Nanobody substitutions against a Maritalea gamma carbonic anhydrase family protein

A strand glutamate, set among isoleucines and a loop proline, is the landmark of this site on a gamma carbonic anhydrase family protein from Maritalea. The binder was a 114-residue nanobody. All structures and binding outcomes described here are computational predictions, not experimental measurements.

Target sequence: MQYSFEGDVPQIASDAFVADSADLIGRIVAKSKSNIWYGSVLRGDIEPIIVGENANIQDLTVIHTDAGFPVEIGEYCTIGHRAILHGCKLEEGVLVGMGATIMNGCVIGKGSIVGAGAVVTEGQIIPPFSMVLGMPGKVKKELDPSSFDDRIAHAMGYVDRGQHYLTAVKPL

Starting nanobody: QVQLVETGGGLVQPGGSLRLSCTASGFTISPFPPTWYRQAPGKQRELVAVINTNGSFTNYTDSVRGRFTISRDNTKNMVYLQMNSLKPEDTAVYYCNVLFASSWGQGTQVTVSS

Residues are numbered sequentially along each chain, with no antibody numbering scheme. At the start, the nanobody's CDR1 rested F32 on target I50 and P33 on target P70 and E72, the landmark glutamate. In CDR2, N52 and T53 met target G68, F57 covered target F69, G105 and G123, and N59 hydrogen-bonded to the target backbone at G123. L99 in CDR3 made backbone hydrogen bonds to target K31 and E72. From the framework, Y37 hydrogen-bonded to target K89 and E91, L47 lay against target V107 and I125, and Q44 touched target F129.

Each mutant was built from and compared with the parent sequence, meaning the best design up to that point. Substitution positions always refer to the nanobody.

Mutant 1. With T to E at position 35, F to V at position 57 and F to Y at position 100, the modelled interaction got much weaker. T35 in CDR1 had only grazed target K89, and F100 in CDR3 had brushed target K31, I50 and E72, whereas F57 had been well seated. The mutant could not be placed reliably. Losing the ring at 57 was a plausible cause, though this combination could not establish it.

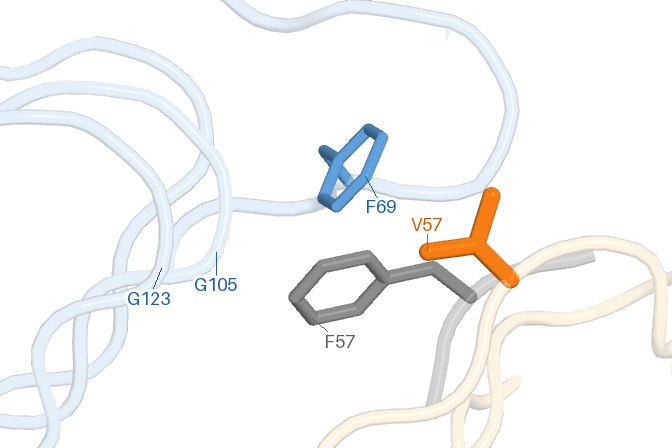
F to V at position 57 beside target F69, G105 and G123, with the old side chain gray, the new one orange and target residues blue. Here and below, any dashes link polar atoms that lie close in one sampled model; some don't hold up in repeat predictions, and the text doesn't count them.

Mutant 2. Combining F to Q at position 57, N to L at position 59 and L to M at position 99 also left the modelled interaction far weaker. The substitutions removed the ring beside target F69, the amide that bonded to target G123, and the branched side chain lying on target I50, E72, I73 and G74. No dependable pose emerged, and the loss could not be divided among them.

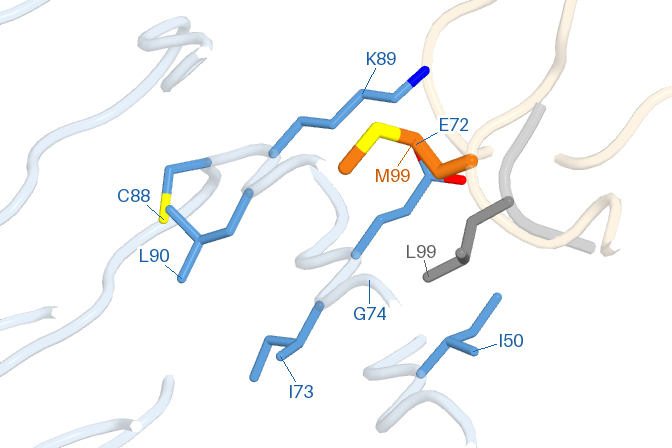
L to M at position 99, laid onto the earlier design's pose, near target I50, E72, I73 and G74.

Mutant 3. P to K at position 33, on its own, weakened the modelled interaction greatly. The CDR1 proline had sat against target P70 and E72, while the lysine mutant had no settled position on the target. A positive charge near E72 might look attractive, but proline offers a compact nonpolar surface and restrains the backbone. A long, flexible lysine probably replaced neither property.

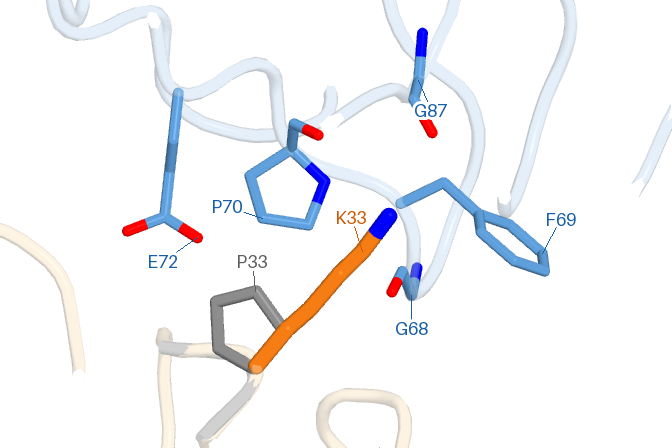
P to K at position 33, laid onto the earlier design's pose, near target G68, P70 and E72.

Mutant 4. The modelled interaction became much weaker with N to I at position 52 and N to D at position 54. In the parent sequence, N52 had leaned on target G68 and N54 had just reached it. The mutant's placement was uncertain. Glycine leaves the target backbone exposed, so a branched hydrocarbon or a negative charge may have suited it less than a neutral amide, but neither substitution was tested alone.

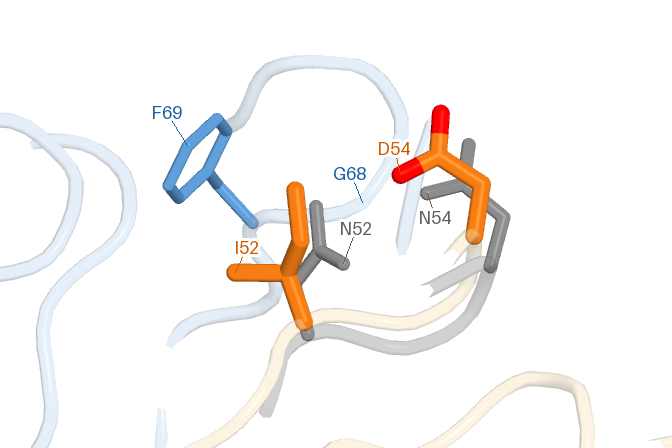
N to I at position 52 and N to D at position 54, beside target G68 and F69.

Mutant 5. Made by itself, F to V at position 57 gave a weaker modelled interaction. The contacts with target F69, G105 and G123 gave way to an unresolved pose. An aromatic ring can lie across the flat surface that glycines expose while also meeting a neighbouring phenylalanine, and valine was probably too short to do so. The decline was smaller than in mutant 1, suggesting that the other substitutions there had added to it.

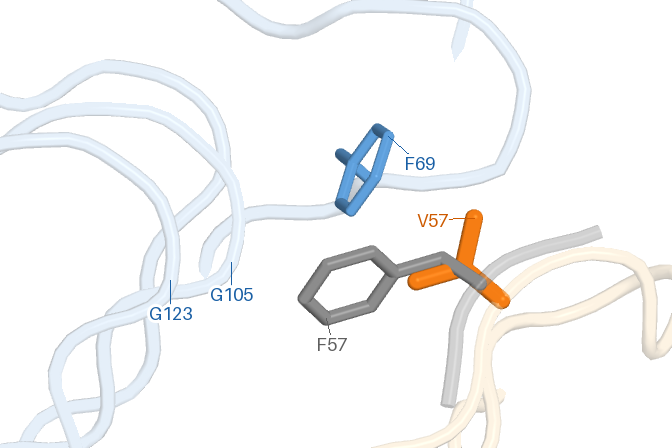
F to V at position 57, with target F69, G105 and G123.

Mutant 6. P to N at position 33 together with N to I at position 59 produced a far weaker modelled interaction. The proline facing target P70 and E72 was gone, as was the amide that bonded to target G123, and no trustworthy pose remained. The result agreed with the sensitivity of position 33 in mutant 3, although either substitution could have been responsible.

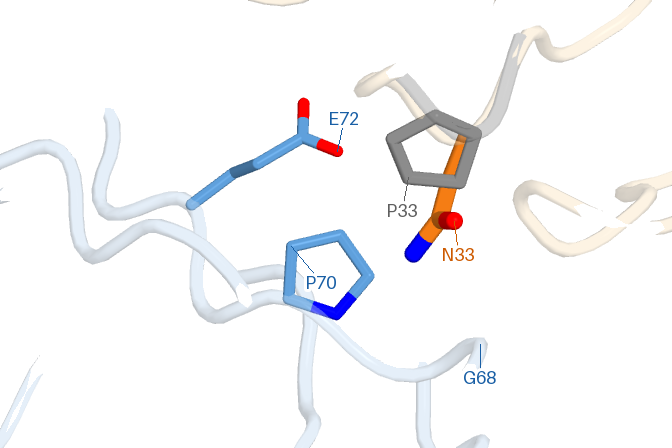
P to N at position 33, near target G68, P70 and E72.

Mutant 7. The single substitution N to L at position 59 made the modelled interaction much weaker. N59 had touched target I125 and hydrogen-bonded to the backbone of target G123, but the mutant could not be positioned with confidence. Leucine is similar in size and could in principle pack against I125, yet its side chain cannot form a hydrogen bond. That bond was therefore probably what mattered, and its loss may also have contributed in mutants 2 and 6.

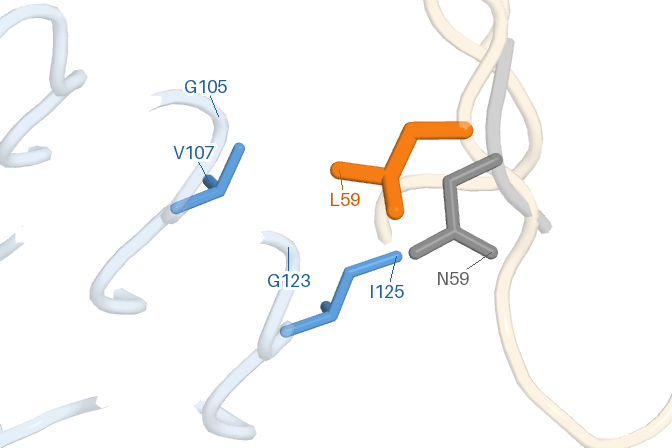
N to L at position 59, beside target G105, V107, G123 and I125.

Mutant 8. After L to I at position 99, the modelled interaction got stronger. Isoleucine kept the backbone hydrogen bond to target E72 and the packing on E72, I73 and G74, while exchanging contact with target I50 for K89. The backbone hydrogen bond to target K31 passed from nanobody position 99 to F100. Branching closer to the backbone may have settled CDR3 into a slightly different fit along the target strand. This mutant became the parent sequence.

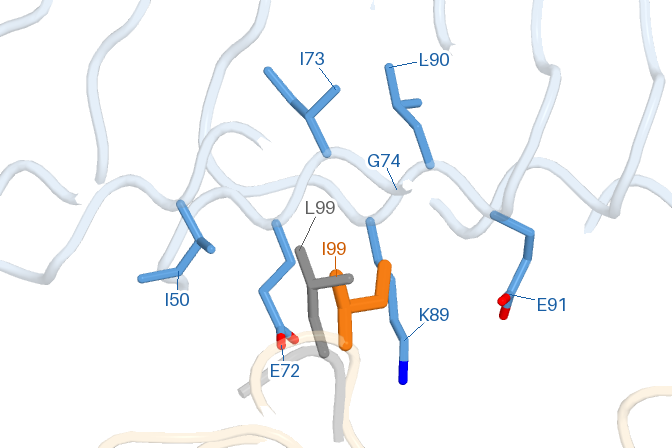
L to I at position 99, among target I50, E72, I73, G74 and K89.

Mutant 9. F to L at position 32 and F to Y at position 100 strengthened the modelled interaction greatly. Where F32 had rested on target I50, L32 lay on target P70 and E72, taking over those contacts from nanobody P33. Y100 kept the backbone hydrogen bond to target K31 and now packed against I50 and E72. Nanobody I29 also reached target V29 and I50, and I99 met target E91, although N52 lost touch with target F69. The smaller residue at 32 may have let CDR1 and CDR3 share this surface better, but the substitutions were not separated. Both were carried forward in the new parent sequence.

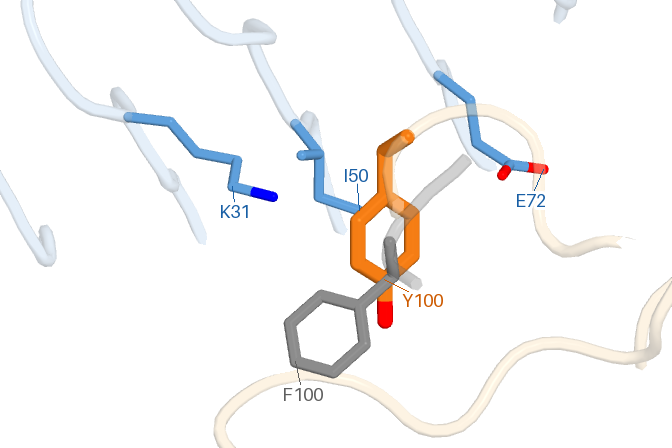
F to Y at position 100, beside target K31, I50 and E72.

Mutant 10. I to L at position 99 made the modelled interaction much weaker. The leucine still touched target E72 and E91, but it moved from K89 toward I73 and G74 and lost the backbone hydrogen bond to E72. Nanobody I29 also left target I50, and Y100 stopped packing on E72. With these neighbours, a small difference in side-chain shape apparently disturbed both CDR3 and CDR1.

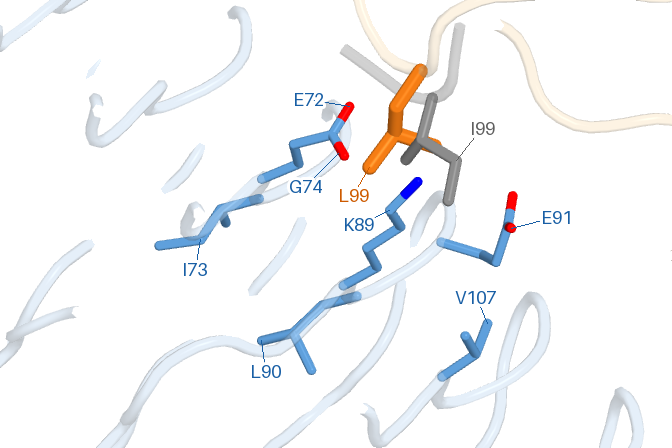
I to L at position 99, near target E72, I73, G74, K89 and E91.

Mutant 11. A weaker modelled interaction followed S to Y at position 30, L to V at position 32 and I to L at position 99. S30 in CDR1 had hydrogen-bonded to target R27 and touched P48. The tyrosine spread over target D8, R27, I28, V29 and P48, bonding instead to the backbone of V9, while V32 kept the contacts with target P70 and E72. However, L99 again lacked the backbone bond to E72, nanobody I29 shifted from target V29 and I50 to Q11, and T53 lost a hydrogen bond to target E47. The decline was milder than in mutant 10, so the CDR1 substitutions may together have offset part of the leucine's cost.

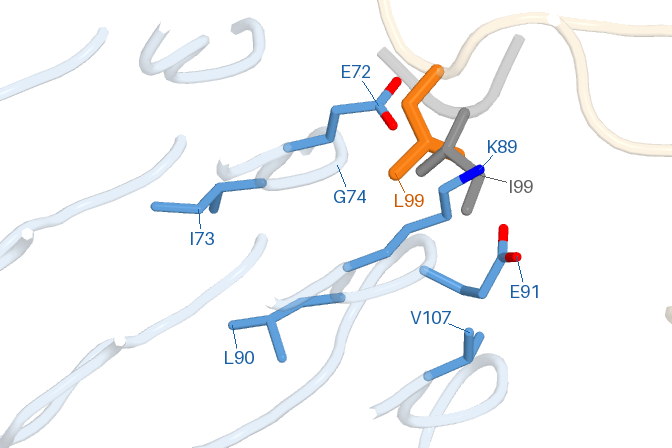
I to L at position 99, with target E72, K89 and E91.

Mutant 12. With I to G at position 99, the modelled interaction weakened sharply. Glycine scarcely reached target E72, giving up the backbone hydrogen bond and the packing on E72, K89 and E91. Nanobody I29 left target V29, and T53 lost its bond to target E47. Contacts gained between nanobody P33 and target P70, and between Y37 and target K89, did not compensate. A side chain at 99 probably both filled space and steadied the backbone.

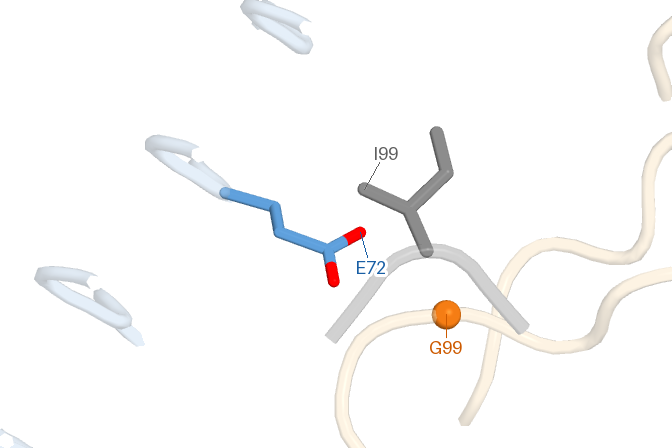
I to G at position 99 near target E72, with the old binder laid onto the new pose.

Mutant 13. V to E at position 50 and N to H at position 59 left the modelled interaction far weaker. V50 in CDR2 had made only marginal contact with target K89, and without a credible pose there was no evidence of a new salt bridge. Histidine can form hydrogen bonds, but its ring may not have reproduced the geometry of N59 at target G123. Partly burying a glutamate could also have been costly.

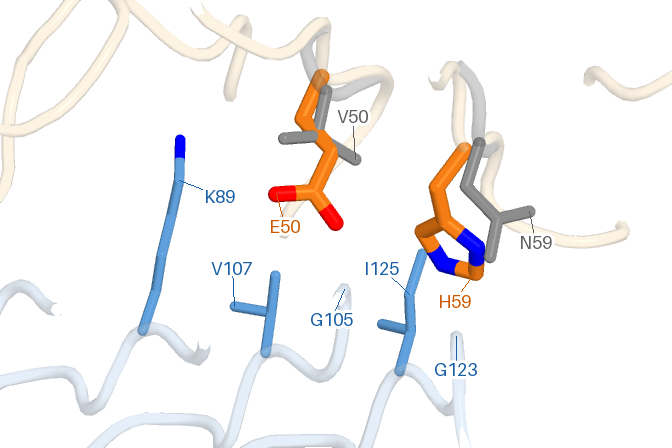
N to H at position 59 and V to E at position 50, laid onto the earlier design's pose, near target K89, G123 and I125.

Mutant 14. The modelled interaction grew stronger with P to W at position 31, T to F at position 35 and I to L at position 99. P31 had made no lasting contact, whereas W31 covered target V29, P48 and I50, displacing nanobody I29 from V29 and I50. F35 packed on target K89 and V107, where threonine had barely reached K89. This time L99 kept the backbone hydrogen bond to target E72, along with packing on E72, K89 and E91. Nanobody L32 gained target I50, Y37 bonded to target K89 and Y100 packed on target K31, while T53 lost its bond to target E47. Since leucine alone had been costly in mutant 10, the gain probably came from one or both new rings covering nonpolar surface, including the hydrocarbon stem of K89. The preference at 99 evidently depended on its surroundings. All three substitutions entered the parent sequence.

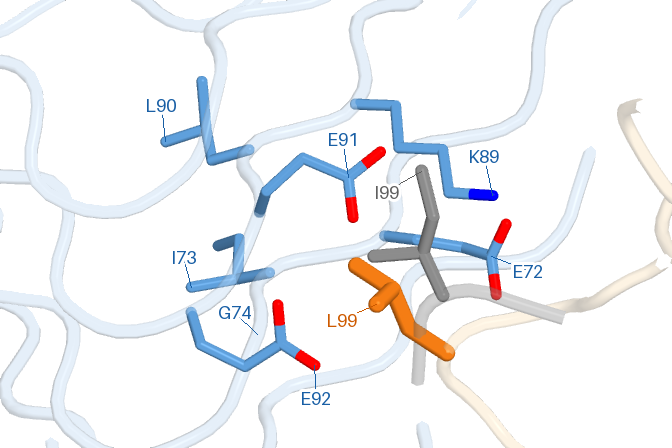
I to L at position 99, beside target E72, K89 and E91.

Mutant 15. N to G at position 97, L to H at position 99 and Y to R at position 100 weakened the modelled interaction severely. N97 had only skimmed target K89, but L99 and Y100 had held CDR3 against target K31 and E72 through backbone hydrogen bonds and packing. No reliable pose survived. Added flexibility, lost nonpolar surface and a positive charge near target K31 were all possible causes.

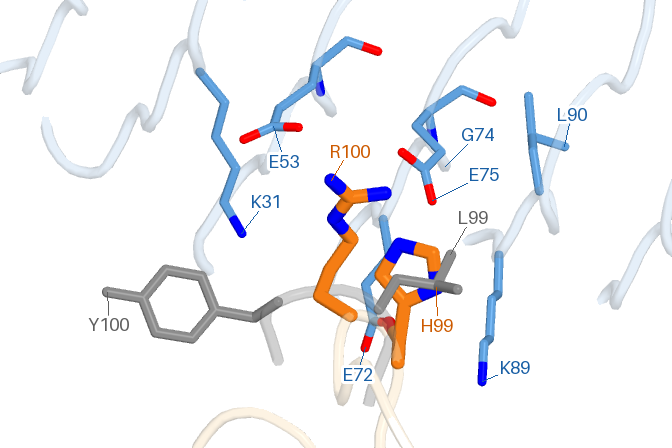
L to H at position 99 and Y to R at position 100, near target K31, E72 and K89.

Mutant 16. F to W at position 35 gave a much weaker modelled interaction. Tryptophan touched the same target residues, K89 and V107, so the local contacts did not explain the result. Elsewhere, nanobody W31 left target V29, and T53 lost its packing and backbone-to-backbone hydrogen bond with target G68. New hydrogen bonds from N52 to target G68, T53 to target E47 and L99 to target K31 did not make up the difference. The larger ring may have nudged the whole nanobody out of its fit.

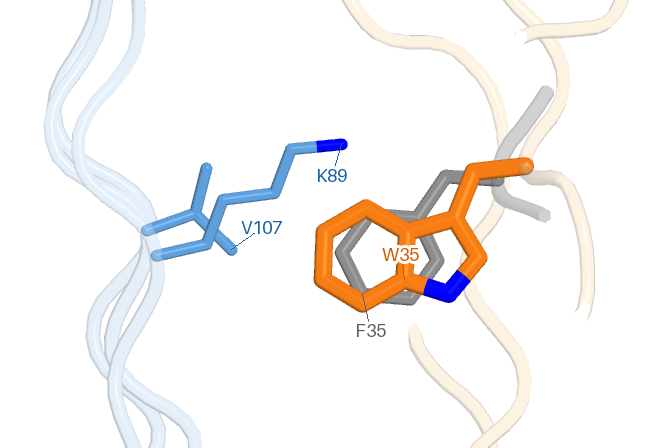
F to W at position 35, against target K89 and V107.

Mutant 17. The modelled interaction got weaker with T to N at position 53. Threonine had bonded to the backbone of target G68 through both its own backbone and its side chain, and had packed on G68 and P70. Asparagine still touched G68, but lost those bonds and the P70 contact, and bonded to target E47 instead. Nanobody N52 picked up a bond to G68, while Y100 left target I50. Threonine's short reach, with a hydroxyl beside a methyl group, seemed better matched to this loop.

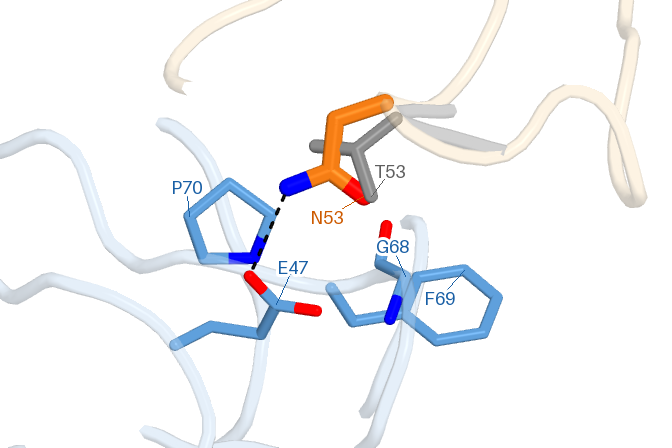
T to N at position 53, near target E47, G68, F69 and P70.

Mutant 18. F to W at position 35, F to I at position 57 and N to E at position 97 made the modelled interaction far weaker. No convincing pose remained to show whether E97 improved on the faint contact of N97 with target K89. Tryptophan at 35 had already been costly alone, as had replacing the ring at 57 with a small branched residue, so the glutamate's own effect was unknown.

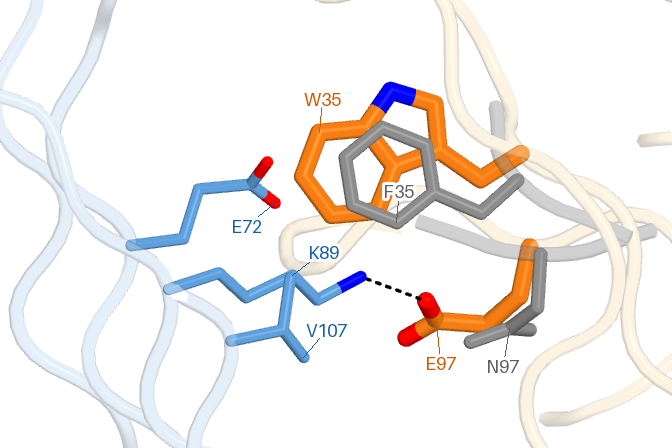
F to W at position 35 and N to E at position 97, near target E72, K89 and V107.

The best design overall was mutant 14, with a confidently predicted interface and a modelled interaction far stronger than at the start. It carried P to W at position 31, F to L at position 32, T to F at position 35 and F to Y at position 100, and position 99 had returned to leucine.

Final nanobody: QVQLVETGGGLVQPGGSLRLSCTASGFTISWLPPFWYRQAPGKQRELVAVINTNGSFTNYTDSVRGRFTISRDNTKNMVYLQMNSLKPEDTAVYYCNVLYASSWGQGTQVTVSS

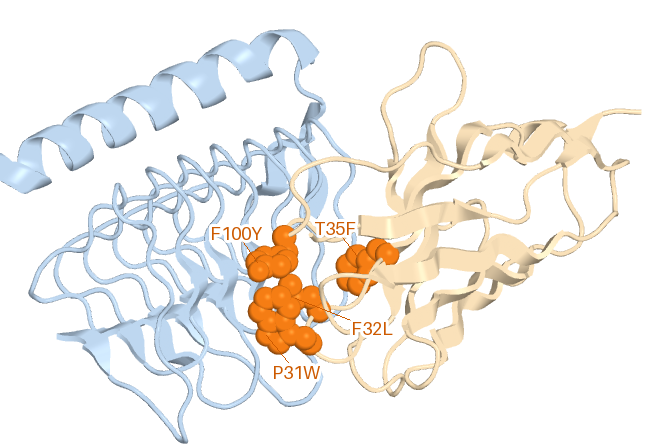
The whole final complex, with the target pale blue, the nanobody pale orange and the side chains that differ from the start as orange spheres.

The predictions favored a binder that combined nonpolar packing with well-placed backbone hydrogen bonds. In CDR1, that meant W31 over target V29, P48 and I50, L32 against target I50, P70 and E72, P33 beside target P70, and F35 on target K89 and V107. In CDR3, it meant leucine or isoleucine at 99, depending on the neighbours, with its backbone bonded to target E72, followed by Y100 at target K31 and I50. The benefits of W31, L32, F35 and Y100 were seen only in combinations.

In CDR2, the predictions favored keeping T53 at target G68, the F57 ring across target F69, G105 and G123, and the N59 amide at the backbone of G123. Framework Y37, bonded to target K89 and E91, and L47, on target V107 and I125, supported the interface but were never varied. The substitutions to avoid, by these predictions, were lysine at 33, tryptophan at 35, asparagine at 53, valine at 57, leucine at 59 and glycine at 99. Although the site carried several charges, no mutant that added a charged residue strengthened the modelled interaction.